Designing a minibinder against nuclear transport factor 2

A phenylalanine on a helix of nuclear transport factor 2, from a Candida/Metschnikowiaceae yeast, offers an aromatic ring to an incoming binder. Around it lie polar helix residues and a loop containing aspartate, glycine and serine. The starting design, an 86-residue minibinder, lays its strands across this site.

Target sequence: MSVDFNTVATEFCNFYYQQFDNDRSQLGNLYREQSMLTFETSQLQGSKDIVEKLAGLPFAKVAHRISTLDAQPASPQGDILVMVTGELLIDEEQNAQRYSQVFHLIPDGSSYYVFNDIFRLNYS

Starting binder sequence: QTKTLTITVNGETNVGTANATRESDDKASLVFFVPFTNKDGDEVTAFLVVPELELDEDGNIVEAEAEAKYINGDETVDFTIKIKKQ

Here is the predicted structure of the unmutated complex.
């Protein structure tokens, strides 16, 4: 089975951020009980705890803008490592914040899920 | 080249966006999203990849039927995908 990992990564990230910006409480099906999120200094495991963290973030409006996206196989097993850099516009702030995010996507059936997710705001 | 496709999932044409990627001279894959209600009653969206679709000499996807499987823990949802050139 041959699928272009760049296409998968690009389409996944576009979907992820559209869903995040529209209603991040609906992201749970992209994670599993074994999934881990590192969000700044917080580490969470499992789709319920991950979604609760994201839904509880202290902003009403957010918009992600991807600046760069890189993807490569994470292992010979078909999983994908994705590195995103971009900008966040939060609420009514005039200046966007820069961020970096890593997704580790694992194939399962005809789909992929996030096994690892690392998010960092870039302060410099 | 972008081509318009009609995609039917389980008898309904409700897939919003589909992207085809050429994998070789005669093969492509399709990435798309399907909303469904999961076992807990939540409305969620499945991210689906259908590999190894045939391409004709003009680079268009040949009409096809495929099966896609979404797995999340002990939940398995099967989708029957029909793809037609519009």
């Amino acid at each position: 089975m041959s699928v272009d990992f760049n296409t998968v990564a690009t389409e996944f990230c576009n979907f992820y951020y559209q869903q995040f910006d529209n209603d991040r409480s609906q992201l749970g099906n992209l994670y599993r009980e074994q999934s881990m999120l590192t969000f700044e200094t917080s580490q969470l495991q499992g789709s319920k705890d991950i979604v609760e963290k994201l839904a509880g973030l202290p902003f009403a409006k957010v918009a992600h803008r991807i600046s760069t996206l890189d993807a490569q196989p994470a292992s010979p097993q078909g999983d994908i490592l994705v590195m995103v850099t971009g900008e966040l516009l939060i609420d009514e702030e005039q200046n966007a914040q820069r961020y970096s995010q890593v997704f580790h996507l694992i194939p399962d059936g005809s789909s992929y899920y996030v096994f690892n997710d690392i998010f960092r705001l870039n302060y410099s | 080249q972008t081509k318009t496709l009609t995609i039917t999932v389980n008898g309904e044409t409700n897939v919003g966006t589909a992207n085809a990627t050429r994998e070789s001279d005669d093969k492509a894959s399709l990435v798309f999203f399907v909303p469904f209600t999961n076992k807990d009653g939540d409305e969620v969206t499945a991210f689906l990849v259908v590999p190894e679709l045939e391409l004709d000499e003009d680079g268009n996807i040949v009409e096809a039927e495929a099966e896609a499987k979404y797995i999340n823990g002990d939940e398995t949802v099967d989708f029957t995908i029909k793809i037609k050139k519009q």

All structures and outcomes here come from computation, with none measured in a laboratory. Each variant makes its replacements in the binder and is compared with the best design so far.

1. Q: What does T21R+F47D+N72W do to the starting design? A: It is expected to reduce affinity greatly, and no reliable complex is predicted. Originally, binder Thr21 rests on target Thr7, and binder Asn72 hydrogen-bonds to target Arg32. Binder Phe47 nestles among target Val8, Glu11, Phe12 and Tyr112. Aspartate would put a negative charge in that largely nonpolar patch, near a glutamate, which is one plausible cause.

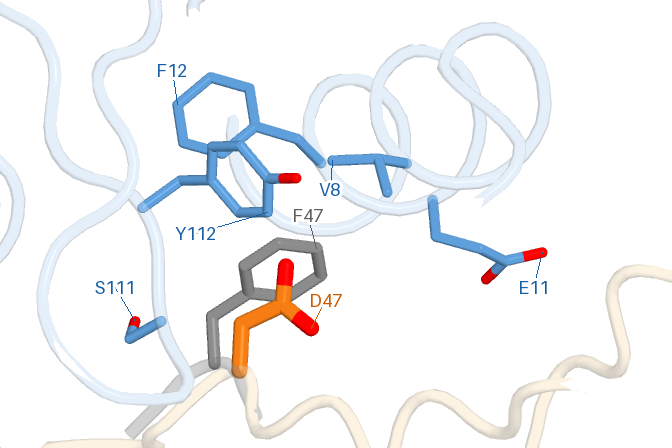
F47D overlaid on the earlier pose, with the old side chain gray, the new one orange, and target Val8, Glu11, Phe12, Ser111 and Tyr112 blue. The close-ups each come from a single predicted structure, whose polar contacts are dashed; the discussion ignores those that don't recur across predictions.

2. Q: How does E23M+E43G+L48Y fare? A: A large drop in affinity is expected, and the binder's placement becomes uncertain. Binder Glu23 normally touches target Val3 and hydrogen-bonds to the backbone of target Asp4, a bond methionine's side chain is poorly suited to make. Binder Glu43 and Leu48 only graze target Gln26 and Ser110, respectively. Glycine could loosen the strand and tyrosine could crowd it, but the cause is unresolved.

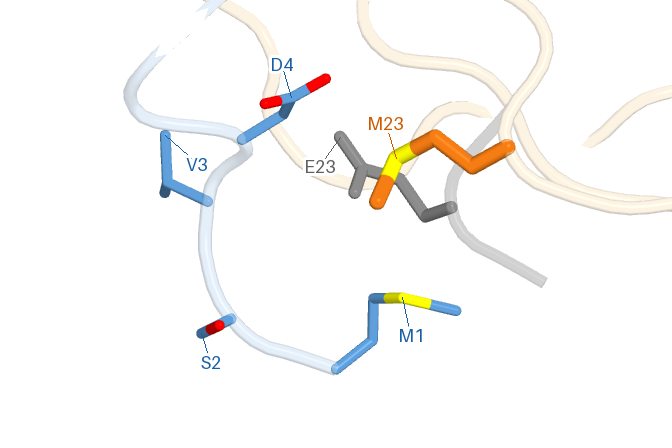
E23M beside target Met1, Ser2, Val3 and Asp4.

3. Q: What about F47Y+I71Y+N72E? A: This too is expected to reduce affinity sharply, leaving no dependable model of the complex. Tyrosine keeps the ring of binder Phe47 but adds a hydroxyl that may be hard to accommodate near target Phe12. The other replacements disturb binder Ile71, which lies against target Asp108 and Gly109, and binder Asn72, a partner of target Arg32.

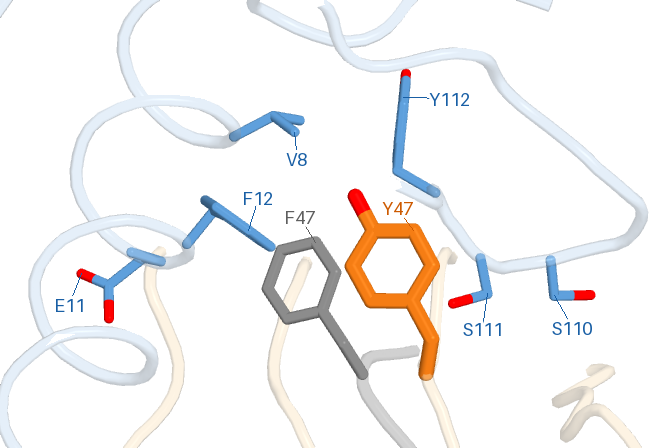
F47Y overlaid on the earlier pose, among target Val8, Glu11, Phe12, Ser111 and Tyr112.

4. Q: What follows from E43K+I71R? A: The pair is expected to enhance affinity and is carried forward. Binder Arg71 forms a salt bridge with target Asp108, where isoleucine offered only nonpolar contact. In this model, position 71 gives up its contact with target Gly109 and its backbone bond to target Arg32, and binder Tyr70 loses a bond to the backbone of target Asn29. Binder Lys43 merely brushes target Gln26, as glutamate did, so the new charge pair is the likelier source of the gain.

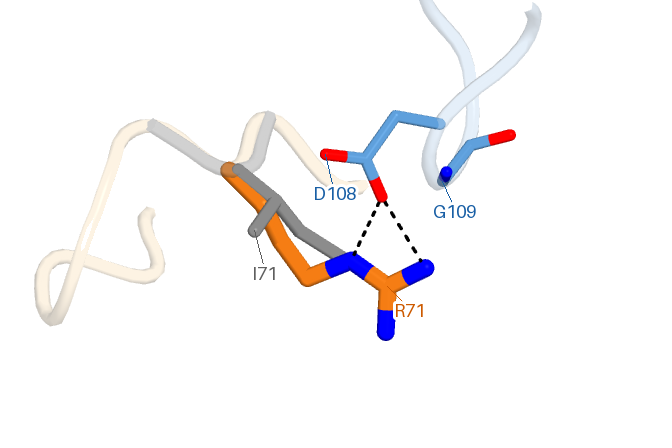
I71R beside target Asp108 and Gly109.

5. Q: How does this design respond to E23Q+F47Y? A: Expected affinity falls steeply, and the binder finds no trustworthy placement. Both replacements look mild: glutamine removes the charge of binder Glu23 beside target Val3 and Asp4, and tyrosine adds an oxygen to the ring that meets target Phe12. This second loss with binder Tyr47 suggests that its hydroxyl is unwelcome, although it is never tested alone.

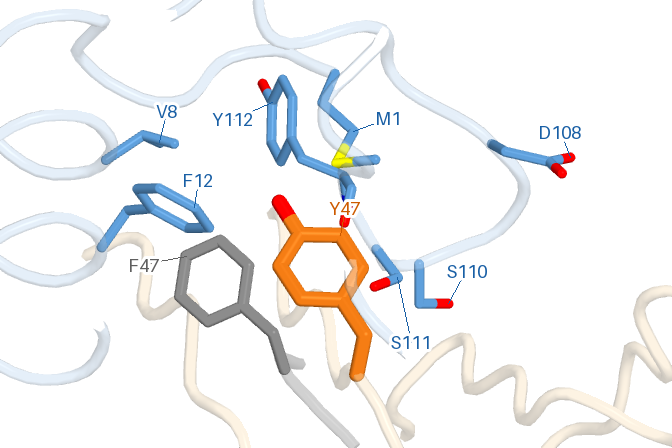
F47Y overlaid on the earlier pose, near target Val8, Phe12, Ser111 and Tyr112.

6. Q: What happens with F47W+K69Y? A: The variant is expected to reduce affinity greatly, with no convincing bound arrangement. Tryptophan may be too bulky for the space binder Phe47 fills beside target Phe12. Binder Lys69 bonds to target Ser110 through its backbone. Tyrosine could do the same in principle, though its ring might disturb the fit.

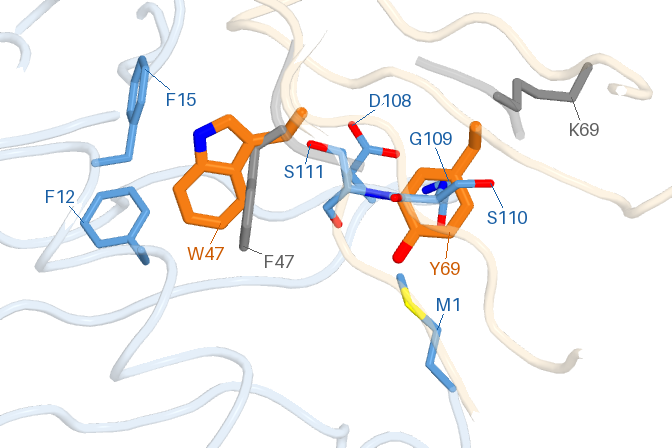
F47W and K69Y overlaid on the earlier pose, near target Phe12, Phe15, Gly109, Ser110 and Ser111.

7. Q: Where does V31L+N72F lead? A: It is expected to reduce affinity. Binder Val31 touches target Glu11, while leucine also reaches target Thr7 and Val8. Binder Phe72 leans on target Asn29, which asparagine hardly reaches in the best design so far. The added contacts do not explain the loss, and they show that touching more of the target need not help.

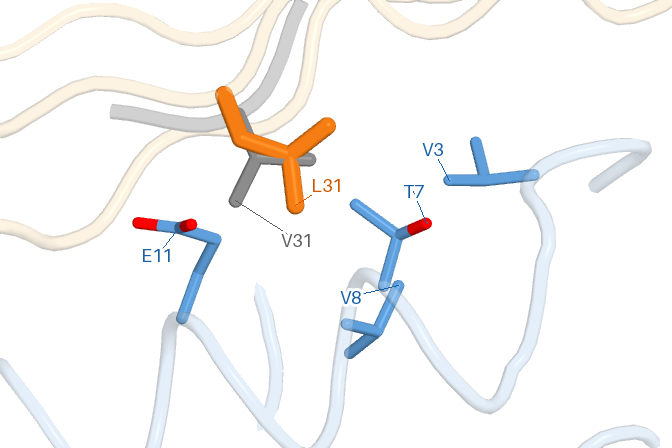
V31L beside target Val3, Thr7, Val8 and Glu11.

8. Q: What is the effect of K43L+L48H? A: A large reduction in affinity is expected, and the complex cannot be modelled reliably. Binder Lys43 and Leu48 only skim target Gln26 and Ser110, so their contacts explain little. Both variants that replace Leu48 fare badly, hinting that it helps shape the strand carrying binder Phe47.

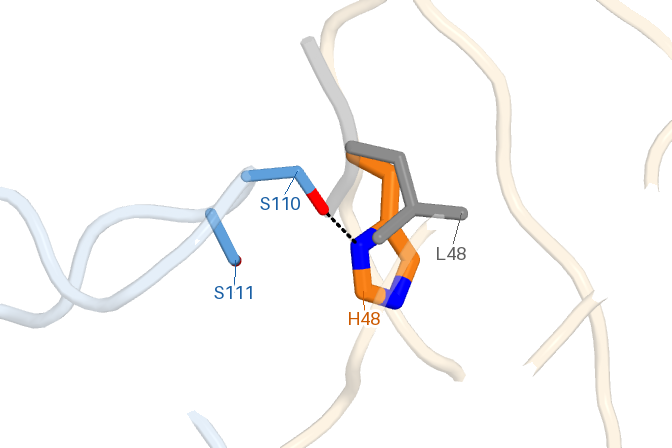
L48H near target Ser110 and Ser111.

9. Q: And V31R+F47G? A: Affinity is expected to drop sharply, again without a credible docked structure. Arginine at binder position 31 might pair with target Glu11, but it is much longer than the valine there. Glycine removes the binder ring that meets target Phe12, probably leaving a gap and a more flexible strand.

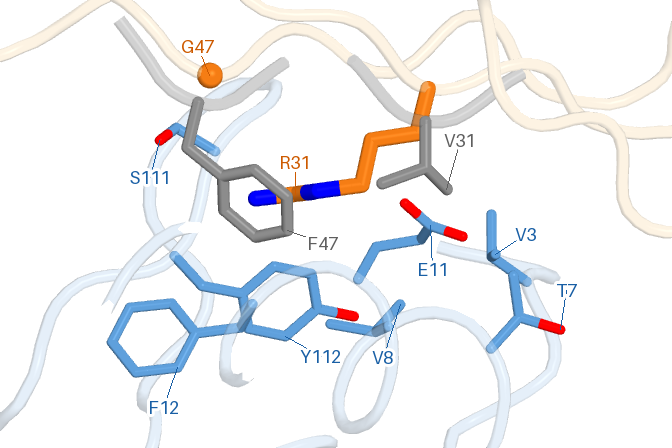
F47G and V31R overlaid on the earlier pose, near target Val8, Glu11, Phe12 and Tyr112.

10. Q: What comes of V50I+A64G+K69D? A: This combination is expected to enhance affinity greatly and becomes the best design so far. Binder Asp69 keeps lysine's backbone bonds to target Ser110 and adds side-chain hydrogen bonds to that serine's hydroxyl and backbone. A short carboxylate seems well suited to this loop. Binder positions 50 and 64 make no lasting target contact before or after, though they could act through the fold. Elsewhere, binder Leu48 settles against target Ser110, while binder Glu23 loses its bond to target Asp4 and sits near that residue's like charge.

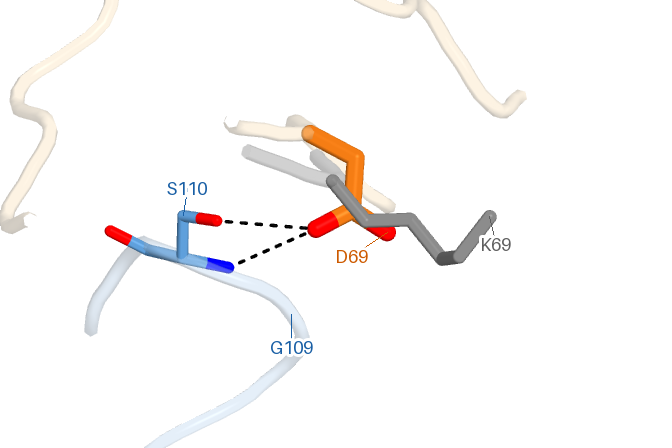
K69D beside target Gly109 and Ser110.

11. Q: How does V31F+T45A compare? A: Here the expectation is a large loss of affinity. Binder Phe31 extends beyond target Glu11 to Val3, Thr7 and Val8. Binder Ala45 lacks threonine's contact with target Phe15 and its backbone bond to target Asn29, and binder Asn72 loses a bond to target Arg32. The larger ring may wedge the sheet out of position, consistent with the other losses when binder Val31 is enlarged.

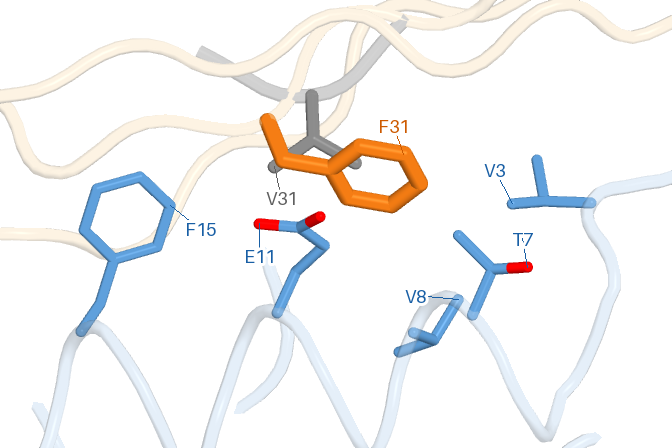
V31F among target Val3, Thr7, Val8, Glu11 and Phe15.

12. Q: What does T21Y+F33Q+T45A bring? A: It is expected to enhance affinity, and all three replacements are kept. Binder Tyr21 retains threonine's contact with target Thr7, and also covers and hydrogen-bonds to target Glu11. Binder Gln33 still lies against target Phe15 while bonding to target Gln18 and Gln19, which phenylalanine could not do. Binder Ala45 now holds both the target Phe15 contact and the backbone bond to target Asn29. This casts suspicion on V31F in the previous variant, although the present gain cannot be assigned to one replacement.

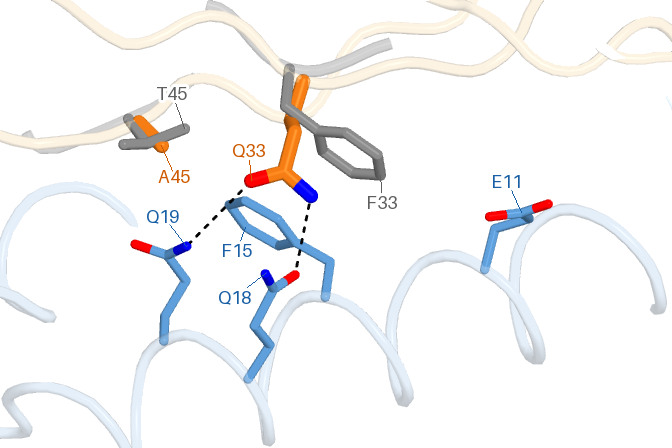
T45A and F33Q near target Glu11, Phe15, Gln18 and Gln19.

13. Q: What changes with Y21R+E67T? A: Lower affinity is expected. Binder Arg21 touches and hydrogen-bonds to target Thr7 but, despite its positive charge, does not take over tyrosine's contacts with target Glu11. Binder Thr67 loses glutamate's faint contact with target Ser110. Giving up the ring and hydroxyl at Glu11 seems the larger cost.

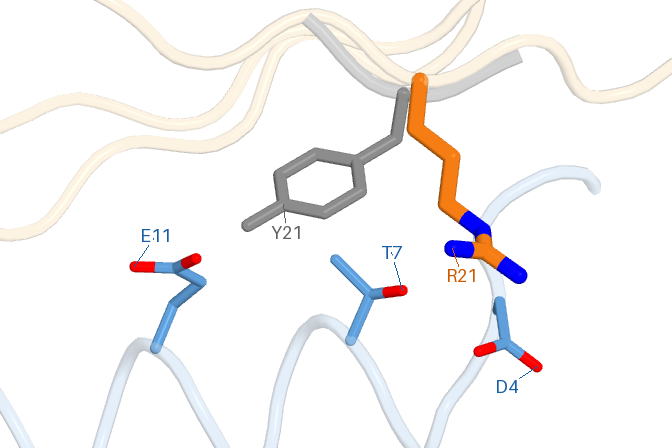
Y21R beside target Asp4, Thr7 and Glu11.

14. Q: How does N19R+K43S+Y70T turn out? A: It is expected to leave affinity about the same, and is not carried forward. Binder Arg19 turns asparagine's hydrogen bond with target Glu11 into a salt bridge. Binder Thr70, however, loses tyrosine's bonds to target Asn29 and only grazes target Ser111, while binder Ser43 no longer reaches target Gln26. A gain and a loss may be cancelling.

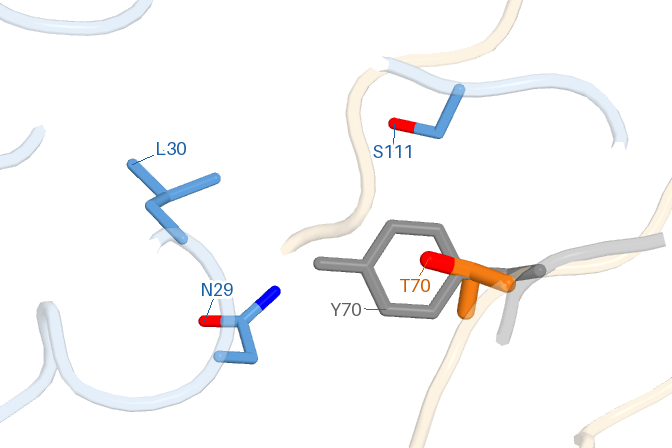
Y70T near target Asn29, Leu30 and Ser111.

15. Q: What results from E23L+A68T+D69E? A: The variant is expected to reduce affinity by a wide margin. Binder Leu23 touches target Met1 and Ser2, where glutamate touched Ser2 and Val3, and binder Thr68 presses more closely on target Ser110 than alanine did. Binder Glu69 keeps the backbone bonds to that serine but loses aspartate's side-chain bond. The extra methylene probably misplaces the carboxylate, though the other replacements may contribute.

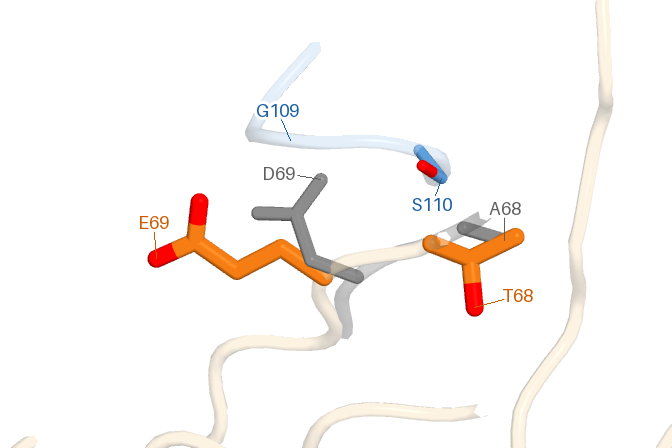
D69E and A68T beside target Gly109 and Ser110.

16. Q: What about Y21T+A68L? A: Expected affinity drops greatly. Back as threonine, binder position 21 abandons target Glu11 and scarcely meets target Thr7. Binder Leu68 fills more space against target Ser110, while binder Val44 and Tyr70 lose contacts with target Asn29, and binder Arg71 leaves target Gly109. Both the missing tyrosine and crowding at the loop could be responsible.

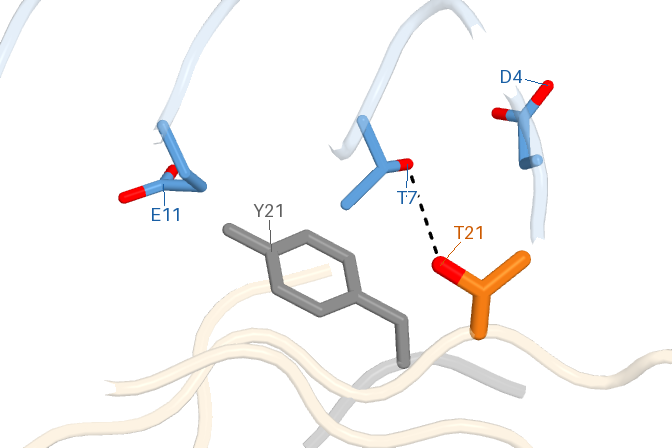
Y21T near target Asp4, Thr7 and Glu11.

17. Q: How does P51V+D69E+N72T perform? A: It is expected to reduce affinity. Binder Val51 gains a contact with target Val3 that proline lacks at this stage, and binder Thr72 rests on target Asn29 as asparagine does. Binder Glu69 again loses the side-chain bond to target Ser110. Seeing this alongside different replacements strengthens the inference that aspartate's length matters.

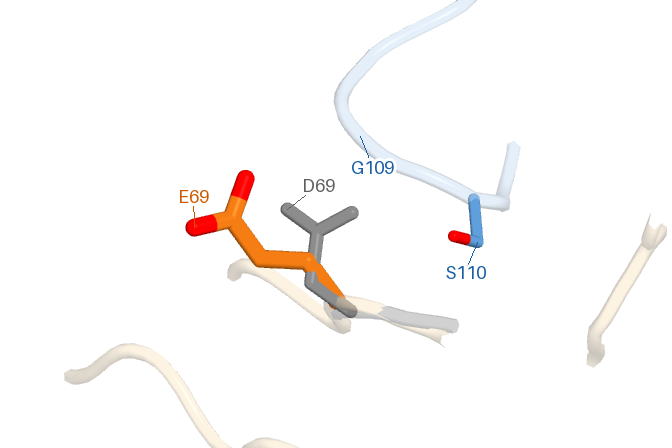
D69E beside target Gly109 and Ser110.

The best design overall is variant 12, which carries T21Y+F33Q+E43K+T45A+V50I+A64G+K69D+I71R. Its interface is modelled with confidence, and its predicted affinity is far above that of the starting design.

Final binder sequence: QTKTLTITVNGETNVGTANAYRESDDKASLVFQVPFTNKDGDKVAAFLVIPELELDEDGNIVEGEAEADYRNGDETVDFTIKIKKQ

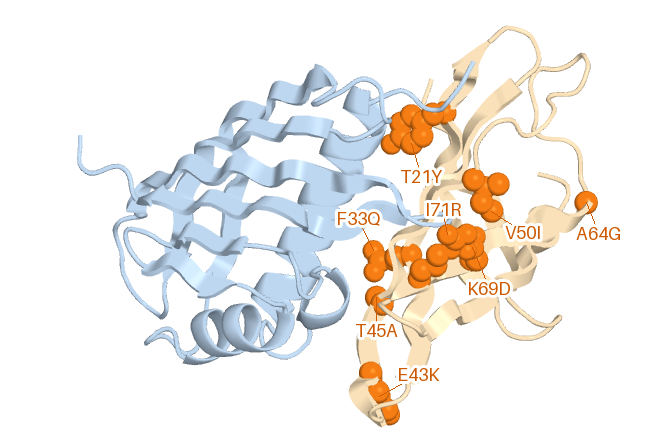
The final complex, with the target pale blue, the binder pale orange, and side chains that differ from the start as orange spheres.

What does this target want from a binder? The predictions favor a nonpolar center with well-placed polar groups around it. Phenylalanine at binder position 47 meets target Glu11, Phe12 and Phe15, and the backbones of binder positions 45, 47, 49 and 69 bond to target Asn29, Ser111 and Ser110. At the target loop, the favored binder residues are a short aspartate at 69 for Ser110 and an arginine at 71 for Asp108. Along the target helix, they are tyrosine at 21 for Thr7 and Glu11, a compact valine at 31, and glutamine at 33 for Phe15, Gln18 and Gln19. Binder Tyr70 adds hydrogen bonds to target Asn29.

The predictions argue against replacing binder Phe47, Leu48 or Glu23, enlarging binder Val31 or Ala68, and lengthening binder Asp69. Because every variant combines replacements, these preferences are inferences, firmest where the same pattern recurs.